Side-chain swaps in a nanobody against a blue copper domain protein

The target is a bacterial blue (type 1) copper domain-containing protein.

Target sequence: MLNRFRAVFVFLVFCGGSLIAAEHEVGQKNKGFTVESLKIKVGDVVSFPNYDTFYHNVYSLSPTKIFDLGSYSQGKTQKVKFEKPGKITVQCAIHPEMKMTIDVQ

Starting nanobody, numbered sequentially rather than by an antibody scheme: EVQLVESGGGLVQPGGSLRLSCAASGFTVSTKIMAWYRQAPGKGRELVAGISRFGVTGYADSVKGRFTISRDNAKNTLYLQMNSLRPEDTAVYYCAAVLIIYYEDDDDNKYWGQGTLVTVSS

Folding the sequences together gives this model.
Amino acid sequence: MLNRFRAVFVFLVFCGGSLIAAEHEVGQKNKGFTVESLKIKVGDVVSFPNYDTFYHNVYSLSPTKIFDLGSYSQGKTQKVKFEKPGKITVQCAIHPEMKMTIDVQ
Amino acid sequence: EVQLVESGGGLVQPGGSLRLSCAASGFTVSTKIMAWYRQAPGKGRELVAGISRFGVTGYADSVKGRFTISRDNAKNTLYLQMNSLRPEDTAVYYCAAVLIIYYEDDDDNKYWGQGTLVTVSS
Repeated sequence: MLNRFRAVFVFLVFCGGSLIAAEHEVGQKNKGFTVESLKIKVGDVVSFPNYDTFYHNVYSLSPTKIFDLGSYSQGKTQKVKFEKPGKITVQCAIHPEMKMTIDVQ
Repeated sequence: EVQLVESGGGLVQPGGSLRLSCAASGFTVSTKIMAWYRQAPGKGRELVAGISRFGVTGYADSVKGRFTISRDNAKNTLYLQMNSLRPEDTAVYYCAAVLIIYYEDDDDNKYWGQGTLVTVSS
């Protein structure tokens, strides 16, 4: 008599705790970021659409993540994935007054 | 071919000063974020200082007020002026050019120099 046993994977659904990375938007409009501060989780993505008629840049010199998304025109969007916890100051190199903060938890 | 060549490392007493240089070739230093990283023995690389394409600077808290990043676009050279050096500043210092990052181009999108050793010891 052969006993056949098959492992059944049970998917556990965690309410209030997502394992799927979220995407957030921080627009660039009227020479400003549309969000002044943003809290995200490790693994989340932030998109930076350019809603102005002129070029914008998005960069950071923060130790948590140093990056430069280049300069891009109206209607273009660049994205960043954040893989380390910490605080990041995000700026535009073209418009020095443009700043916002991302807190990765 | 992109190359970054660091120089100016050496042995210095606590409280002393050094100036590191990074000669770049294959690109213009003002077209990229440029950075200095350091790696102490048995530790990972950490950001020390960065300079944006338009000259905005940023520093790690541990070096703020003591170190100054700068560049000379005519010489295509990045600098790190290190003042008030401490034994904990002992590390190999690396020049880096930060590539423009797209969503899937993370963490390893830099050109690196070979490093220059700074030893702070009495």

All structures and outcomes here come from computation, not from experiment.

1. Binder Ile33, in CDR1, rests against target Tyr59, Leu61, Ile66 and Asp68. In what direction, if any, would Ile33 to Tyr move binding? Predicted binding stays about level, so the starting sequence remains the working design. In a different pose, the tyrosine keeps target Tyr59, reaches Ala93 and hydrogen-bonds to Asp68, perhaps offsetting the loss of Leu61 and Ile66.

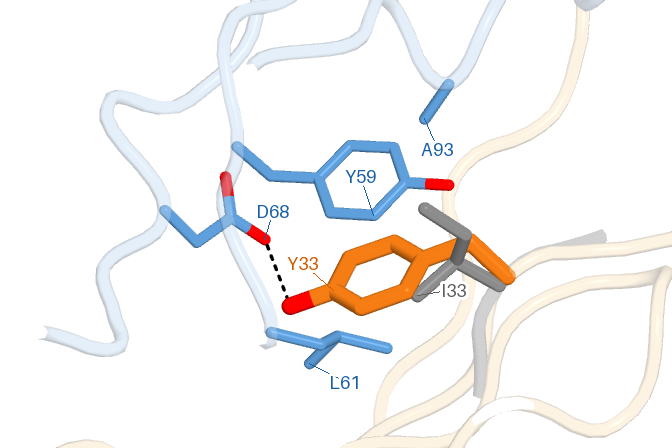
Ile33 to Tyr, with the old binder laid onto the new pose, the old side chain gray, the new one orange, and target Tyr59, Leu61, Asp68 and Ala93 blue. The close-ups each come from a single predicted structure, whose polar contacts are dashed; the text goes by what most predictions agree on, which may be fewer bonds.

2. Binder Ile100, in CDR3, lies against target Leu69 and Gly70. What would Ile100 to Pro do to complex formation? It is predicted to be disfavoured. Proline only grazes target Asp68 and Gly70, so lost packing along this strand is a likely cause.

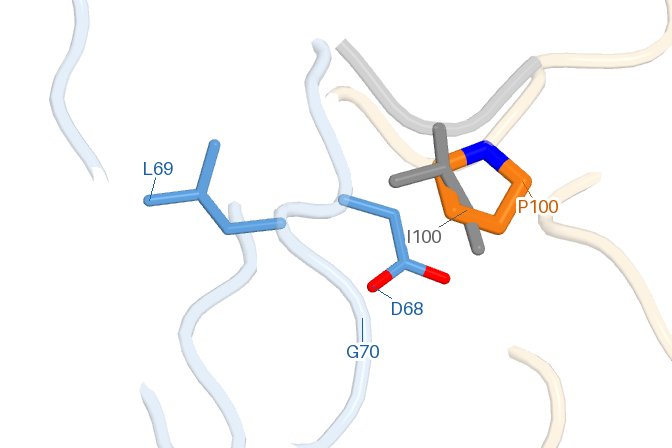
Ile100 to Pro beside target Asp68, Leu69 and Gly70.

3. Binder Ile33 sits among target Tyr59, Leu61, Ile66 and Asp68, while binder Val56 and Tyr102 make only glancing contacts. Would ordering Ile33 to Phe, Val56 to Ala and Tyr102 to Glu give a better binder? No, a far worse one is predicted. No reliable pose emerges, so contacts cannot show which swap is responsible.

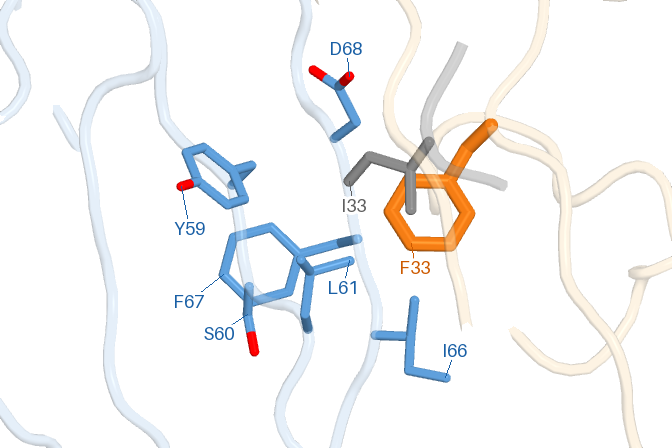
Ile33 to Phe near target Tyr59, Leu61, Ile66 and Asp68.

4. Binder Glu104 and Asp105, in CDR3, have no lasting contact with the target. After Glu104 to Pro and Asp105 to Tyr, does the nanobody bind more or less avidly? More avidly, by prediction, and this mutant becomes the working design. Neither new residue engages the target, but binder Tyr103 gains a backbone hydrogen bond to target Lys79, while binder Ile101 loses its own to target Asp68. Binder Asp106 also leaves the vicinity of target Glu83. The pair may reshape the loop and ease charge repulsion.

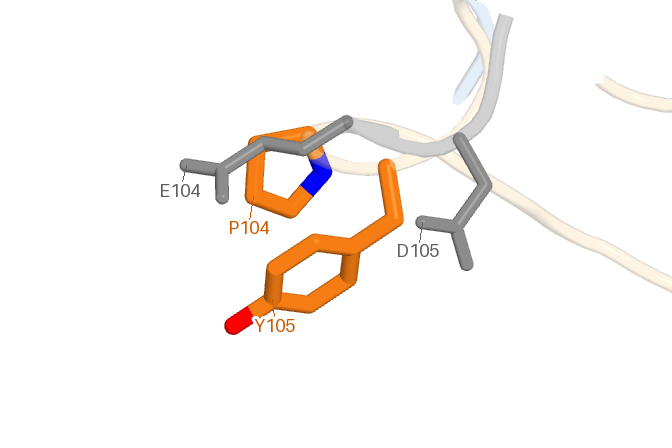
Glu104 to Pro and Asp105 to Tyr, with no target residue near enough to draw.

5. Binder Tyr102 leans on target Gln78. Weaker or stronger: the binder with Tyr102 to Lys? Neither, as modelled, and the swap is not kept. Lysine only brushes target Gln78, and a backbone hydrogen bond to target Asp68 returns as the one to Lys79 goes, plausibly an even trade.

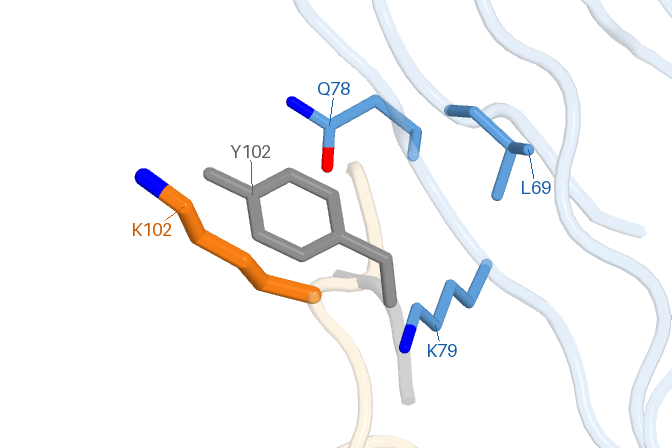
Tyr102 to Lys beside target Leu69, Gln78 and Lys79.

6. Binder Thr57 and Gly58, in CDR2, skim target Leu61, and binder Tyr103 covers target Val45, Lys79, Val80 and Lys81. Which way, if any, would Thr57 to Lys, Gly58 to Gln and Tyr103 to Glu move binding? Downward, the prediction says. The glutamine settles on target Leu61, but the glutamate holds nothing, and binder Ile100 loses target Leu69 and Gly70. A loosened CDR3 may outweigh the gain in CDR2.

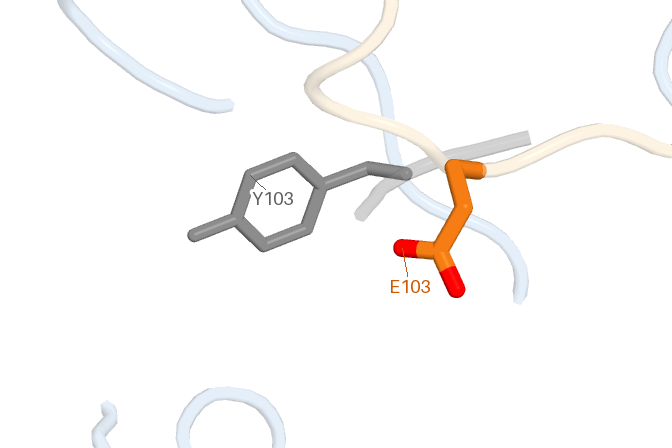
Tyr103 to Glu, with the old binder laid onto the new pose and no target residue near enough to draw.

7. Binder Tyr59 grazes target Pro63, binder Tyr102 meets target Gln78, and binder Asp106 forms a salt bridge with target Lys65 and a hydrogen bond to the Lys81 backbone. How would Tyr59 to Phe, Tyr102 to Phe and Asp106 to Ile affect complex formation? It is predicted to be disfavoured. Both phenylalanines keep the old contacts, but isoleucine can make neither polar bond. That loss may contribute, as may the lost backbone bond from binder Tyr103 to target Lys79.

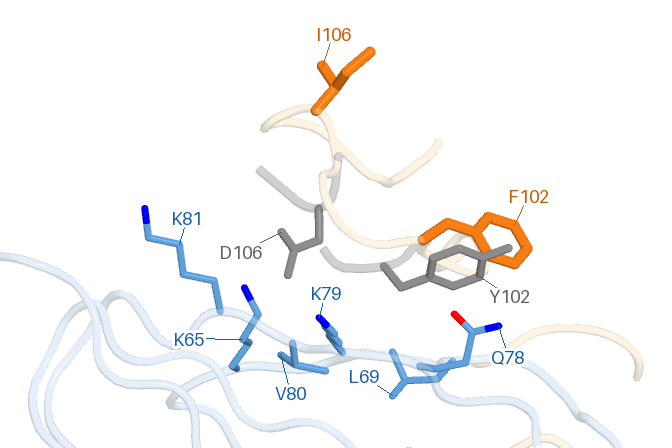
Tyr102 to Phe and Asp106 to Ile near target Lys65, Gln78, Lys79 and Lys81.

8. Binder Arg53, in CDR2, forms a salt bridge with target Asp68. Would ordering Arg53 to His give a better binder? No, an equivalent one is expected, and arginine stays. Histidine hydrogen-bonds to the same aspartate, which suggests that a polar partner can serve here without a full charge.

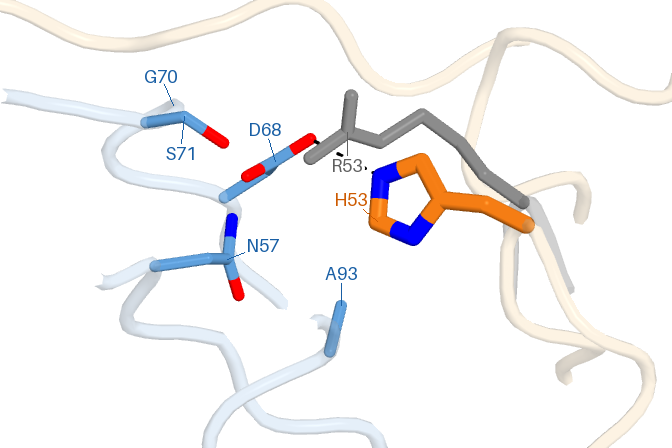
Arg53 to His near target Asn57, Asp68 and Ser71.

9. Binder Gly50 scarcely reaches target Leu61, binder Ile101 skims target Asp68 and Leu69, and binder Tyr103 spans target Val45 and Lys79 through Lys81. After Gly50 to Ala, Ile101 to Leu and Tyr103 to Phe, is binding more or less avid? More avid, as computed, and all three enter the working design. Alanine's methyl group meets target Leu61, while leucine lies on target Leu69 and pairs its backbone with Asp68. Phenylalanine retains only target Val45 and Lys79. Closer nonpolar packing probably helps, though no swap can be credited alone.

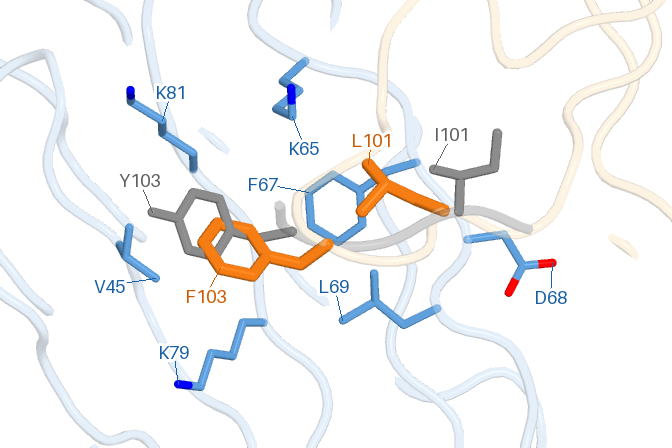
Tyr103 to Phe and Ile101 to Leu near target Val45, Asp68, Leu69 and Lys79.

10. Binder Phe54 touches target Ala93 and Pro96, binder Ile100 target Leu69 and Gly70, and binder Phe103 target Val45 and Lys79. Weaker or stronger: the mutant with Phe54 to Leu, Ile100 to Pro and Phe103 to Tyr? Neither, by prediction, so the working design stands. Leucine keeps the old contacts, proline again packs poorly, and tyrosine adds target Lys81. The other two swaps may compensate for the proline.

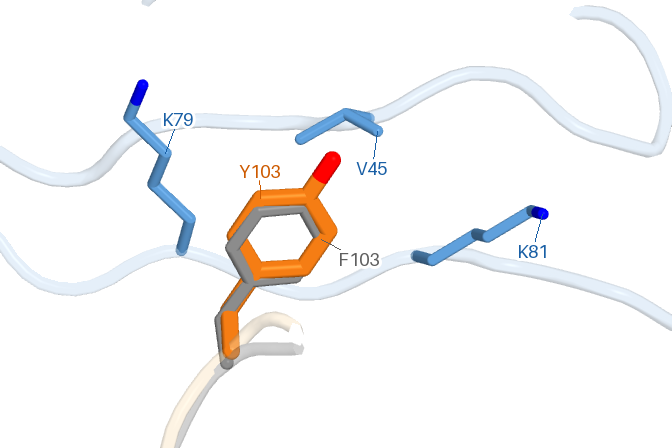
Phe103 to Tyr beside target Val45, Lys79 and Lys81.

11. Binder Ser52 nestles against target Tyr59 and Leu61, and the binder's own Tyr59 brushes target Pro63. In what direction, if any, would Ser52 to Leu and Tyr59 to Thr move binding? Sharply downward, as modelled. Leucine adds target Asp68 and threonine has no stable partner. The pose shifts, pulling binder Ile33 off target Tyr59 and Leu61, and binder Ala50 off target Leu61. The leucine may be too bulky for this spot.

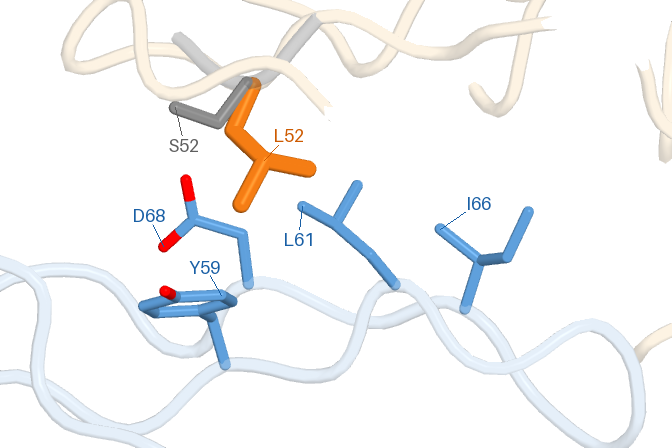
Ser52 to Leu near target Tyr59, Leu61 and Asp68, with the old binder laid onto the new pose.

12. Binder Ile100, now next to Leu101, still covers target Leu69 and Gly70. What would Ile100 to Pro alone do to complex formation here? It is predicted to be disfavoured. Proline keeps just a faint contact with target Asp68, and extra packing by binder Leu101 and Phe103 apparently cannot make up the difference.

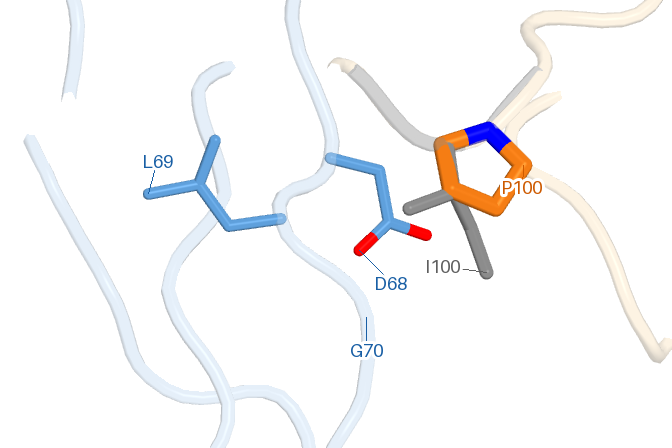
Ile100 to Pro near target Asp68, Leu69 and Gly70.

13. Binder Tyr59 skims target Pro63, binder Ile100 rests on target Leu69 and Gly70, and binder Asp106 pairs with target Lys65. Would ordering Tyr59 to Gly, Ile100 to Tyr and Asp106 to Glu give a better binder? No, a comparable one is predicted, and none is kept. Glycine makes only light contacts, tyrosine lies on target Asp68 and Gly70, and glutamate preserves the salt bridge while bonding to the backbone of target Lys81. Strand packing and charge pairing both survive, which may explain the tolerance.

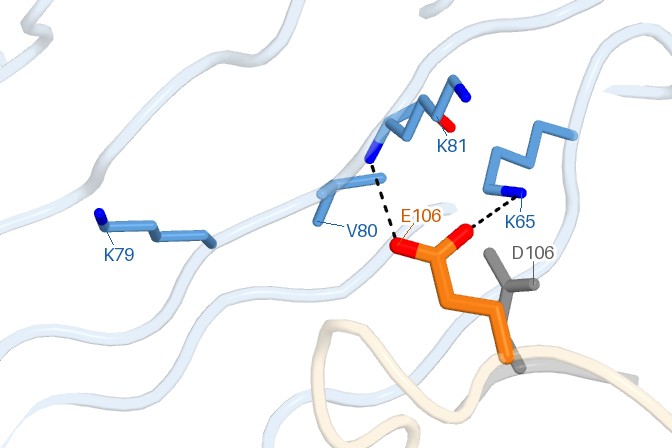
Asp106 to Glu near target Lys65 and Lys81.

14. Binder Phe103 sits on target Val45 and Lys79. After Phe103 to Ser, does the nanobody bind more or less avidly? Apparently neither; computed binding looks unchanged, and phenylalanine stays. Serine holds no contact and the salt bridge to target Lys65 goes, but binder Val98, Leu101 and Pro104 pick up target Phe67, Val80 and Lys79, respectively. The loop seems able to compensate.

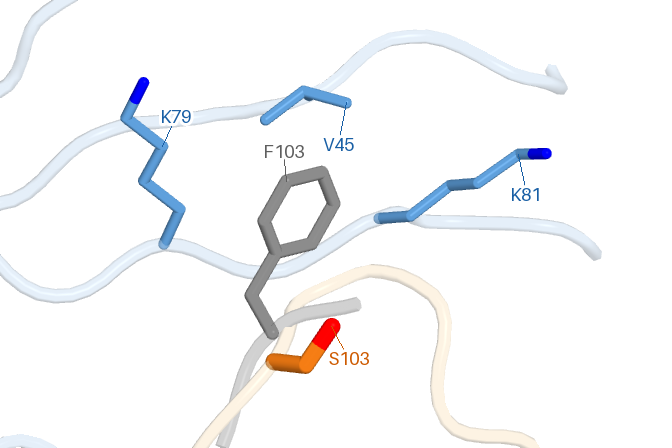
Phe103 to Ser beside target Val45, Lys79 and Lys81.

15. Binder Ile33 covers the patch around target Leu61, binder Arg53 pairs with target Asp68, and binder Ile100 meets target Leu69 and Gly70. Weaker or stronger: the mutant with Ile33 to Ala, Arg53 to Thr and Ile100 to Val? Far weaker, by prediction. In a shifted pose, threonine hydrogen-bonds to target Asp68 and valine keeps target Leu69, but alanine hardly reaches the surface and binder Leu101 loses its backbone bond. Shortening three side chains together probably leaves the interface underfilled.

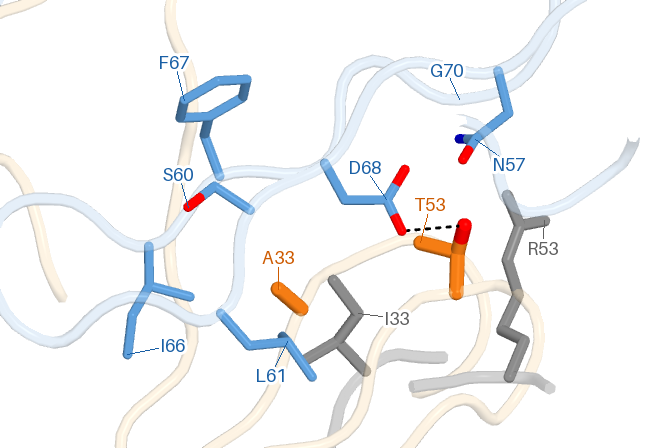
Ile33 to Ala and Arg53 to Thr near target Leu61, Ile66 and Asp68.

16. Binder Phe54, in CDR2, lies against target Ala93 and Pro96. Which way, if any, would Phe54 to Gly move binding? Upward, as computed, and the swap joins the working design. Glycine has no lasting contact and nothing is gained elsewhere, so the contacts do not explain this. Its flexible backbone might relieve strain in the loop.

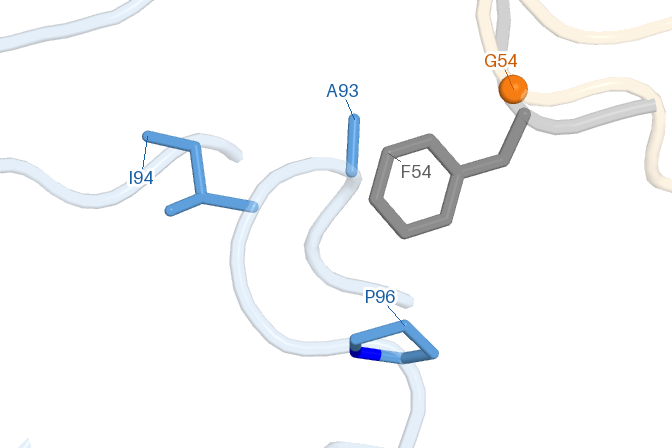
Phe54 to Gly beside target Ala93, Ile94 and Pro96.

17. Binder Lys32 has no stable partner, binder Thr57 grazes target Leu61, and binder Phe103 touches target Val45 and Lys79. How would Lys32 to Arg, Thr57 to Lys and Phe103 to Glu affect complex formation? It is predicted to be disfavoured. None of the new residues grips the target, binder Ile100 leaves target Leu69 and Gly70, and the salt bridge to target Lys65 breaks. Since serine is tolerated at binder position 103, losing the ring seems insufficient as a cause. The glutamate's charge may matter, but Lys57 accompanies it both here and in mutant 6.

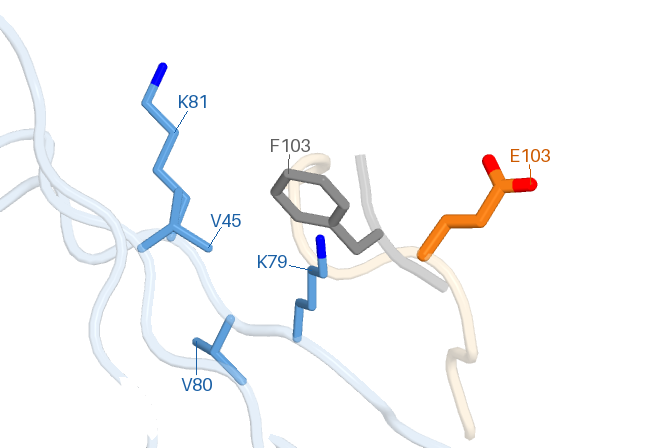
Phe103 to Glu near target Val45, Lys79, Val80 and Lys81.

18. Binder Ala50 meets target Leu61, binder Ser52 target Tyr59 and Leu61, and binder Ile100 target Leu69 and Gly70. Would ordering Ala50 to Leu, Ser52 to Arg and Ile100 to Phe give a better binder? No, a much worse one is expected. There is no trustworthy pose to inspect, though enlarging three closely packed side chains plausibly crowds the interface.

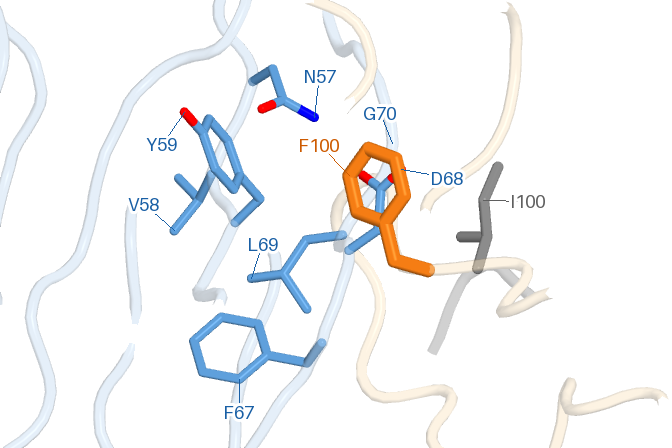
Ile100 to Phe near target Asp68, Leu69 and Gly70, with the mutant laid onto the earlier design's pose.

The best design overall is mutant 16, which carries Gly50 to Ala, Phe54 to Gly, Ile101 to Leu, Tyr103 to Phe, Glu104 to Pro and Asp105 to Tyr. It is predicted to bind far better than the start, with a confidently modelled interface.

Final sequence: EVQLVESGGGLVQPGGSLRLSCAASGFTVSTKIMAWYRQAPGKGRELVAAISRGGVTGYADSVKGRFTISRDNAKNTLYLQMNSLRPEDTAVYYCAAVLILYFPYDDDNKYWGQGTLVTVSS

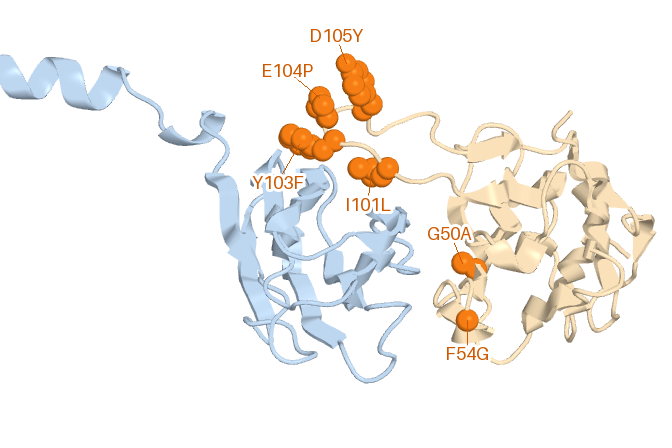
The whole final complex, with the target pale blue, the binder pale orange and side chains that differ from the start as orange spheres.

The predictions favour a binder that covers target Tyr59, Leu61 and Ile66 with a medium nonpolar side chain, Ile33, supported by small ones, Ala50 and Ser52. Along target Asp68 to Gly70, they favour packing from binder Ile100 and Leu101, with a polar partner for the aspartate, arginine or histidine, at binder position 53. An acid at binder position 106 suits target Lys65, and a ring at binder position 103 suits target Val45 and Lys79, though both contacts can be lost when the loop compensates. Glycine at binder position 54 and the Pro104 and Tyr105 pair are favoured despite lacking direct contacts.

In the binder, the predictions argue against proline at position 100. Less certainly, because the swaps come in groups, they also argue against bulk at 52, shrinking 33, 53 and 100 together, a nonpolar residue at 106, and Glu103 combined with Lys57.